# Designing a minibinder against an Enterobacteriaceae DUF3168 protein

The target is a DUF3168 domain-containing protein from Enterobacteriaceae.

Target sequence: MTEDDLYPLLASLAGGKVYPYVAPLGSDGQPSIAPPWVIFSIITNVAADVLCGQAESVVSVQVDVYSSAITEARTIRDMALDAVQMLKPESIVKTPGYETDLRYHRATLEFQLTV

Its site includes an acidic helix (E3, D4), a largely hydrophobic stretch from Y19 to L25, and strands bearing Q62, Y66 and R106. The binder has 66 residues in three helices.

Starting binder: SLSPKQQEKLERKLANLDRALRRFRRRKARGEVGDDPLDAWYDYLAQMSDRQLRRQMRKFIRRFGN

Here is the predicted structure of the unmutated complex.
């Protein structure tokens, strides 16, 4: 499981503004793109990996959706969950967030894959 | 300015991004880069030094989440 396996499933979300790990930022630290956008990350759980010794069997994925409207952020997050169902996600967690300085809502999806 | 959990997440994300960029560089060397938005984004990130990339990732984690 790599970013290249995950990206095609998410690529149509947010009008195609889908990026691994980092979204475009301008020199002023502000986003250089308009919301909505999607960030996805493959996260190795270091503490659990050290205890288990079978890190390649479980992979954590985080998908963050940013939008100026909370309903849009939640809708795109739910579309992301639907888009990854073929991967048989487990331990699904949905977390809300809000970036006060930028007035963006964040809808986060986390799940695990057995690979 | 990052919390301990944010710092740990930063290191994990950087390691995975570095592996993705290494795969991209190998494809580019073989002439296998397409014109899709992901390859364009990887090409942009691949031009950064490790220090620049770490700075961008830290800035993003601090500004936009955990």

All structures and outcomes here are computed, so they are plausible predictions that no measurement has verified. Each round makes substitutions in the baseline, the best binder so far, and they carry forward only if the design ranks higher.

Round 1. L38I alters a leucine resting on target Y7 and P20, and F64Y a ring lying against target P31, W37, Y66, E99 and L102. The ranking holds steady. Isoleucine keeps both partners, while tyrosine stays on target Y66 and hydrogen-bonds to the G29 backbone. Both appear to be adequate stand-ins.

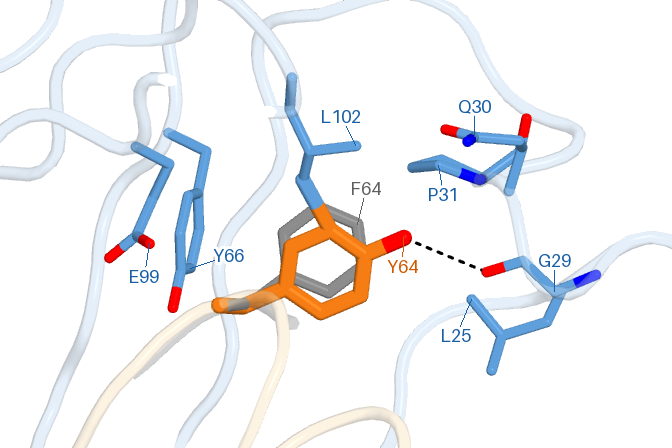
F64Y near target G29, P31 and Y66, with the old side chain gray, the new one orange and target residues blue. Dashes in these pictures mark polar contacts in a single prediction; a bond that most other predictions lack is treated as absent in the text.

Round 2. L38W enlarges the same leucine on target Y7 and P20. The design ranks about level. Tryptophan adds target E3, F40 and a hydrogen bond to D4, but binder W41 loses its bond to the target V22 backbone, perhaps cancelling the benefit.

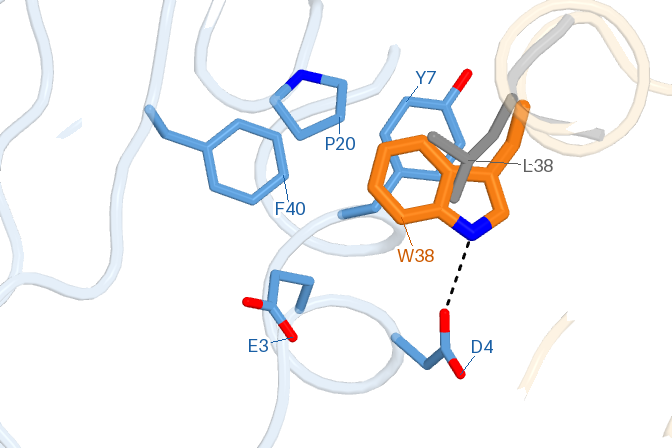
L38W with target E3, D4, Y7, P20 and F40.

Round 3. Q56R replaces a helix 3 glutamine that grazes target L25. No real change is predicted. Arginine lies more fully against that leucine, apparently to little advantage.

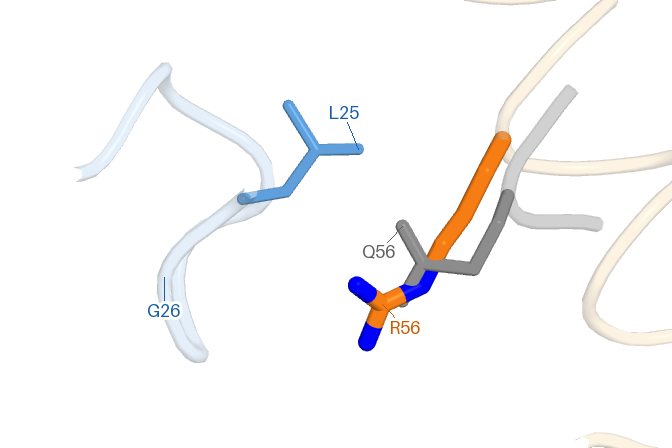
Q56R beside target L25 and G26.

Round 4. D35N changes a loop residue with no lasting target contact, and K59F a helix 3 lysine that brushes target G29. The pair brings a predicted gain and enters the baseline. The asparagine remains unengaged, while phenylalanine takes over target L102 from binder R63 and F64. Covering leucine with a nonpolar ring plausibly helps, though neither substitution is tested alone.

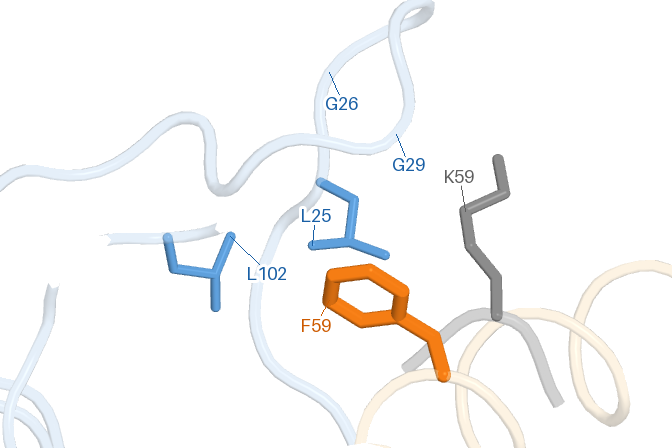
K59F with target L25, G29 and L102.

Round 5. A20E replaces a helix 1 alanine just within reach of target E3. This design ranks lower. Glutamate sits close to target E3 and D4, so repulsion between like charges is the likely cause.

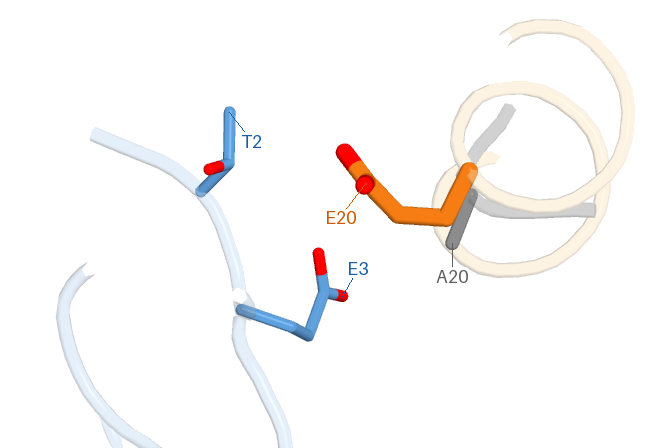
A20E beside target T2 and E3.

Round 6. R23E reverses a charge that touches target T2 and pairs with D4, while L38F changes the leucine on target Y7 and P20. The result is a near tie. Glutamate disengages, and phenylalanine extends to target E3 and D4, possibly compensating for the lost salt bridge.

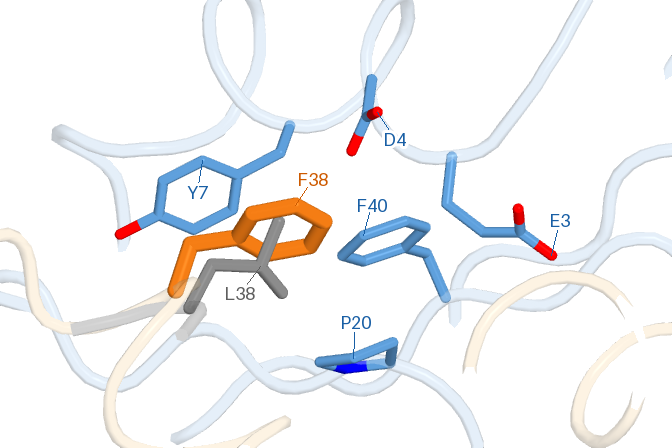
L38F with target E3, D4, Y7 and P20.

Round 7. N66H changes the binder's last residue, which skims target Q62 and R106. The ranking hardly moves. Histidine settles against both and hydrogen-bonds to target T108, but contacts from a potentially mobile chain end may be worth little.

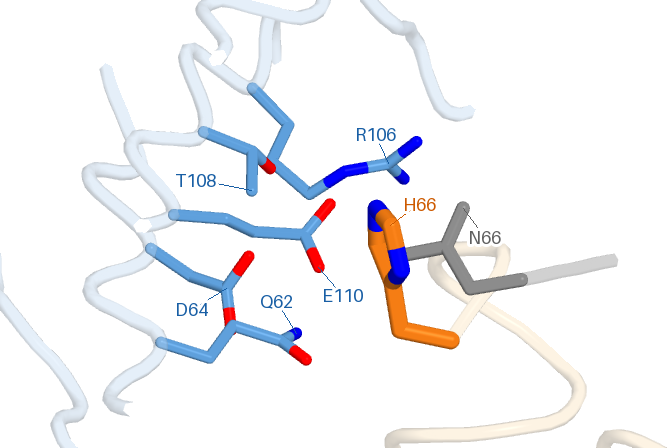
N66H near target Q62, R106 and T108.

Round 8. R63Y replaces a helix 3 arginine salt-bridged to target D101, and N66D the asparagine near target Q62 and R106. Neither gain nor loss is predicted. Tyrosine meets target R106, adding a backbone hydrogen bond, while aspartate finds no stable partner. The exchange of contacts may be roughly even.

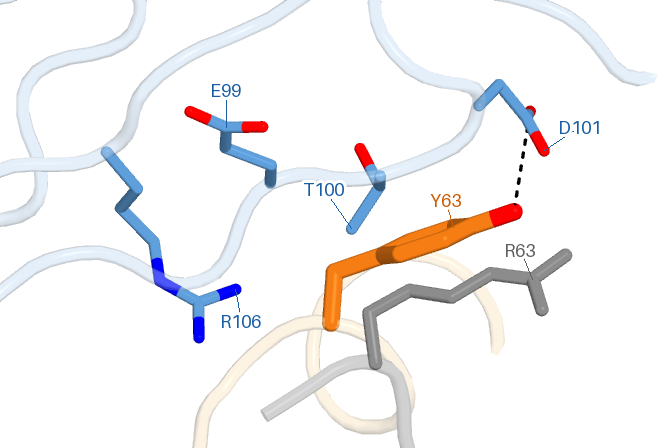
R63Y with target E99, D101 and R106.

Round 9. N66Q lengthens that terminal asparagine at the edge of target Q62 and R106. It ranks alongside the baseline. Glutamine makes no persistent contact, again suggesting that this side chain matters little.

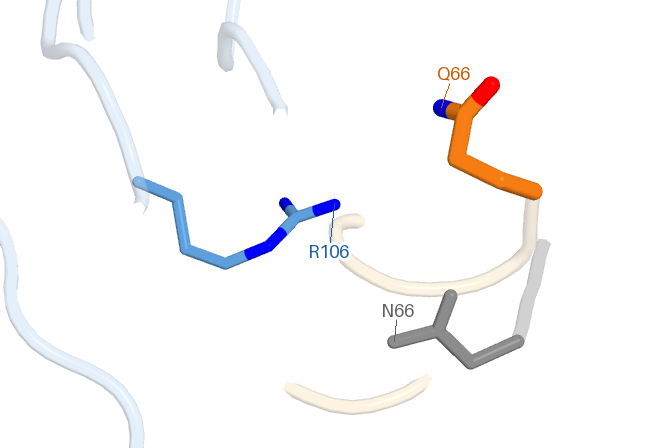
N66Q near target R106, with the old binder laid onto the new pose.

Round 10. L45V shortens a helix 2 leucine lying on target V22. The predicted gain is large, and valine joins the baseline. It only grazes V22, but binder Y44 now meets target P24 and hydrogen-bonds to the L25 backbone, and binder M48 also reaches L25. Although some other contacts lapse, the smaller side chain probably lets its neighbours settle onto this target loop.

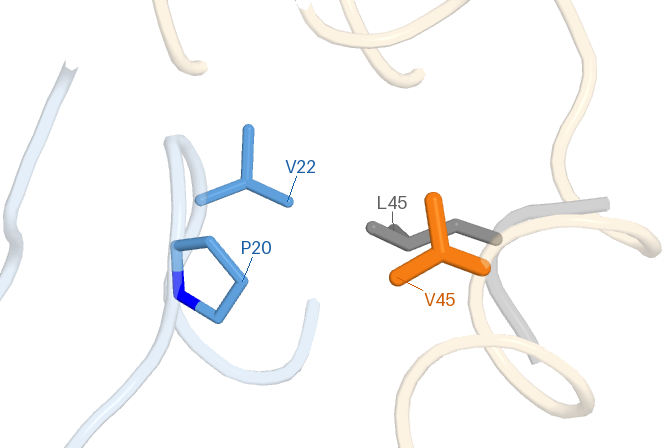
L45V beside target P20 and V22.

Round 11. In helix 1, K9R replaces a lysine that touches target I43 and hydrogen-bonds to Q62, and R12I an arginine that brushes target I43 and T44. The design ranks higher and becomes the baseline. Binder R9 preserves the lysine's contacts, while I12 lies along target I43, T44 and N45. Binder K13 and N66 gain hydrogen bonds to target Q62 and E110, respectively. Closer nonpolar packing may explain the result, but the credit belongs to the pair.

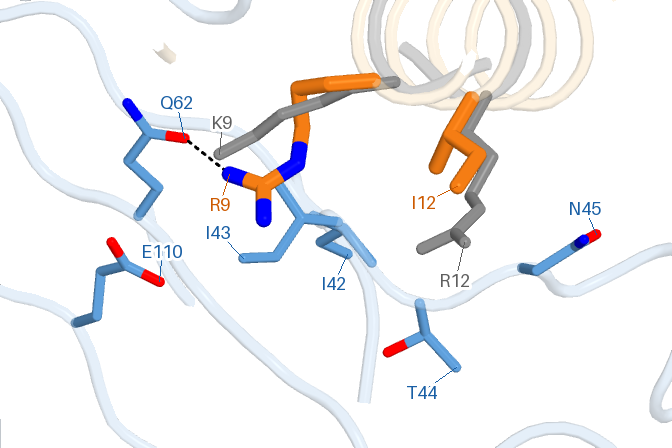
R12I and K9R with target I43, T44, N45 and Q62.

Round 12. I12V trims the isoleucine on target I43 to N45, and F64S removes a ring now seated on target Y66, G97, Y98, E99 and R106. A large predicted loss follows. Valine gives up target N45, and serine keeps only glancing contacts, losing the backbone hydrogen bond to target R106. The missing ring is the likelier cause.

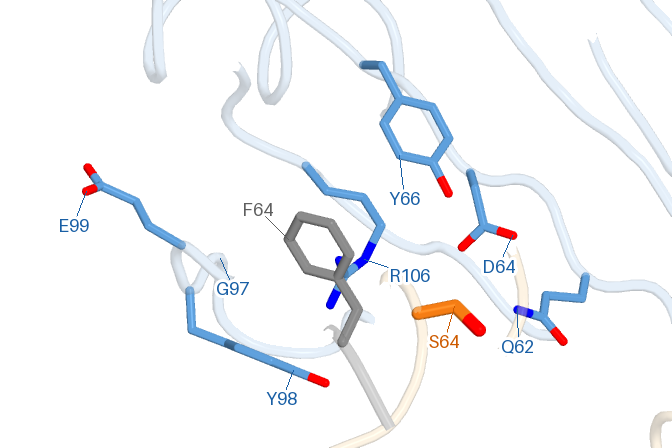
F64S with target Q62, Y66, Y98 and R106.

Round 13. K13F replaces a helix 1 lysine that touches target Y21, S41 and I43 and hydrogen-bonds to Q62. Alongside it, L38W replaces the leucine on target D4, Y7 and P20. The pair ranks far lower. Phenylalanine loses target I43 and Q62, while tryptophan adds E3 and F40. Since L38W is neutral on an earlier baseline, suspicion falls on losing the lysine's polar tip.

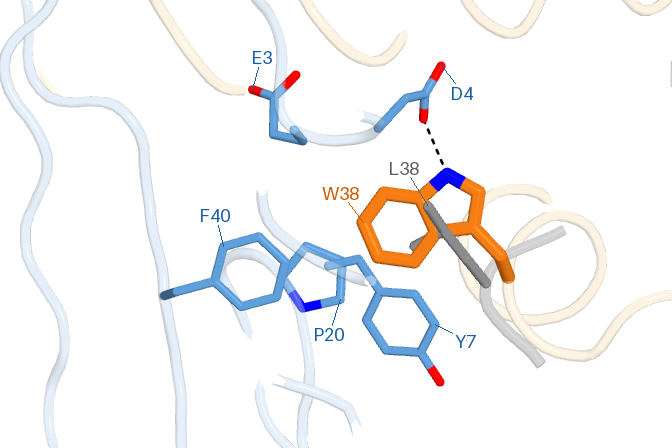
L38W among target E3, D4, Y7, P20 and F40.

Round 14. N16L changes a helix 1 asparagine that rests on target Y21 and hydrogen-bonds to the I42 and T44 backbone. The predicted loss is large. Leucine touches target Y21, I43 and V46, but its side chain cannot form hydrogen bonds. The amide probably positions the helix, since binder R9 and I12 both slip off target I43.

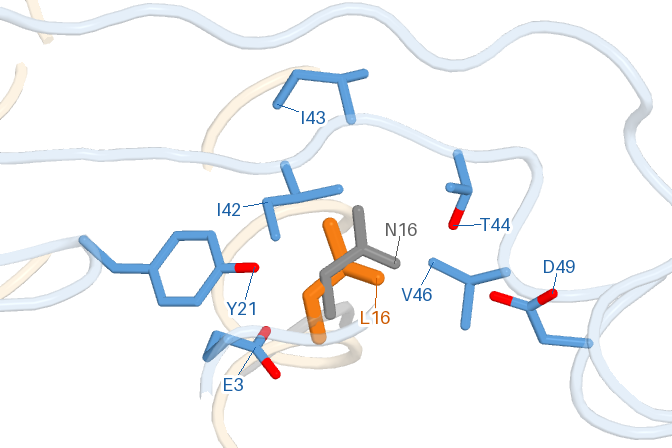
N16L with target Y21, I42, I43, T44 and V46.

Round 15. A20H enlarges the alanine on target E3, and F64K replaces the ring against target Y66, G97 to E99 and R106. This design falls far below the baseline. Histidine touches target T2 and hydrogen-bonds to E3, while lysine scarcely reaches target R106. A flexible, charged chain seems a poor replacement for the ring, though histidine may share the blame.

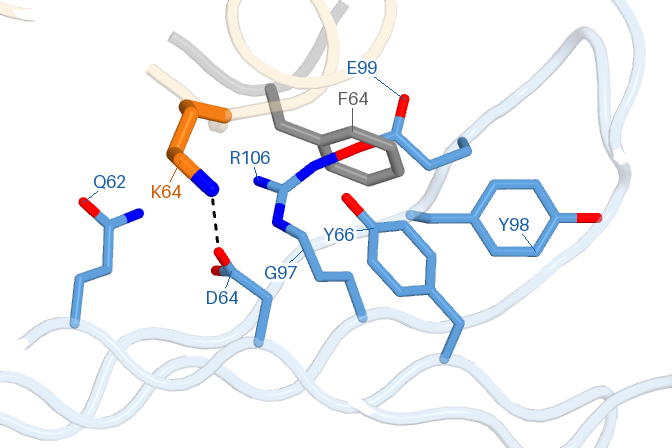
F64K near target Y66, Y98, E99 and R106.

Round 16. R19Y and R27A replace helix 1 arginines, the first lying on target V46 and the second skimming target D4. The ranking is essentially unchanged. Tyrosine keeps the V46 contact and alanine has no steady partner, suggesting that neither charge is essential.

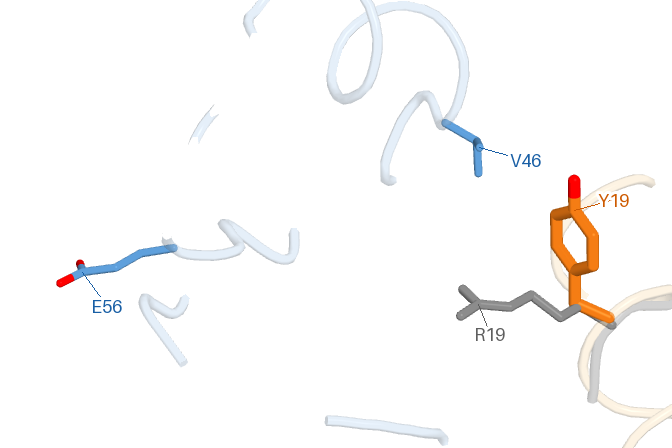
R19Y beside target V46 and E56.

Round 17. F64H alone changes the ring seated on target Y66, G97 to E99 and R106. It ranks far lower. Histidine hydrogen-bonds to target Q62 and Y66 and touches D64 and R106, but leaves G97 to E99. New polar bonds apparently cannot replace the packing of a larger, less polar ring.

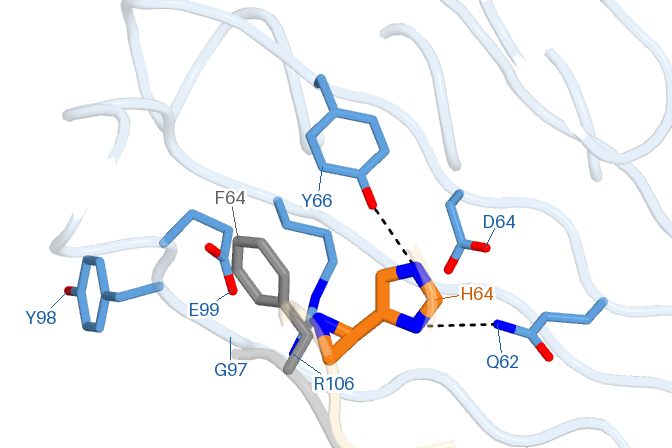
F64H with target Q62, D64, Y66 and R106.

Round 18. In helix 2, P37F replaces a proline that grazes target Y7, and L38F the leucine on target D4, Y7 and P20. The outcome is a predicted loss. Binder F37 lies on target Y7 and Y19, and binder F38 adds target E3, but binder Y42 and Y44 lose their hydrogen bonds to the target. Given the earlier tolerance of L38F, removing the rigid proline may be what unsettles the helix.

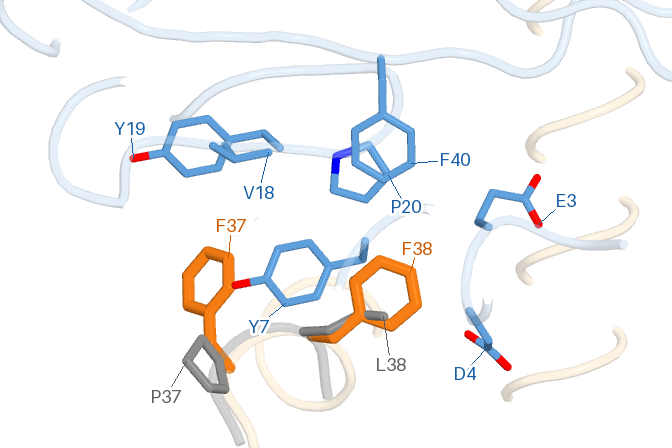
L38F and P37F with target E3, D4, Y7, Y19 and P20.

The best design is the baseline from round 11, carrying K9R, R12I, D35N, L45V and K59F. It ranks far higher than the start, and its interface is predicted with confidence.

Final binder: SLSPKQQERLEIKLANLDRALRRFRRRKARGEVGNDPLDAWYDYVAQMSDRQLRRQMRFFIRRFGN

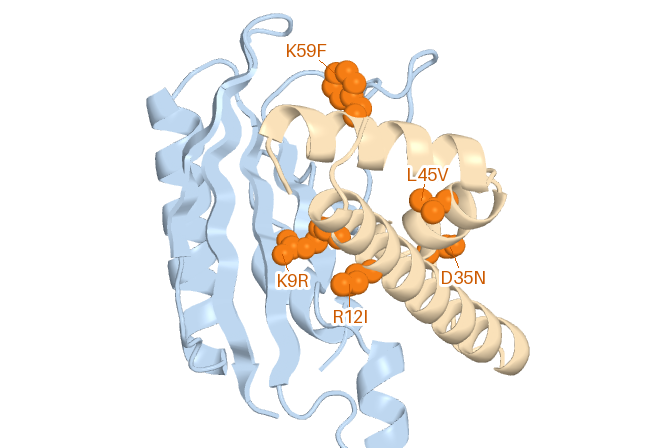
The final complex, with the target pale blue, the binder pale orange and side chains that differ from the start as orange spheres.

The predictions favor a binder with a six-membered aromatic ring at position 64, against target Y66 and R106, and asparagine at 16 to bond with the target backbone. They favor valine over leucine at binder position 45, with Y44 and M48 lying on the target's P24–L25 loop. Paired substitutions give less direct support for lysine at 13, arginine at 9 with isoleucine at 12, and phenylalanine at 59. Binder W41 spans much of the target's Y19–P24 stretch, but is never varied.

The predictions argue against an acid at binder position 20, small or strongly polar residues at 64, nonpolar replacements at 16 and probably 13, and possibly the removal of proline 37. Binder positions 38 and 66 tolerate variety, but extra contacts there bring no predicted gain.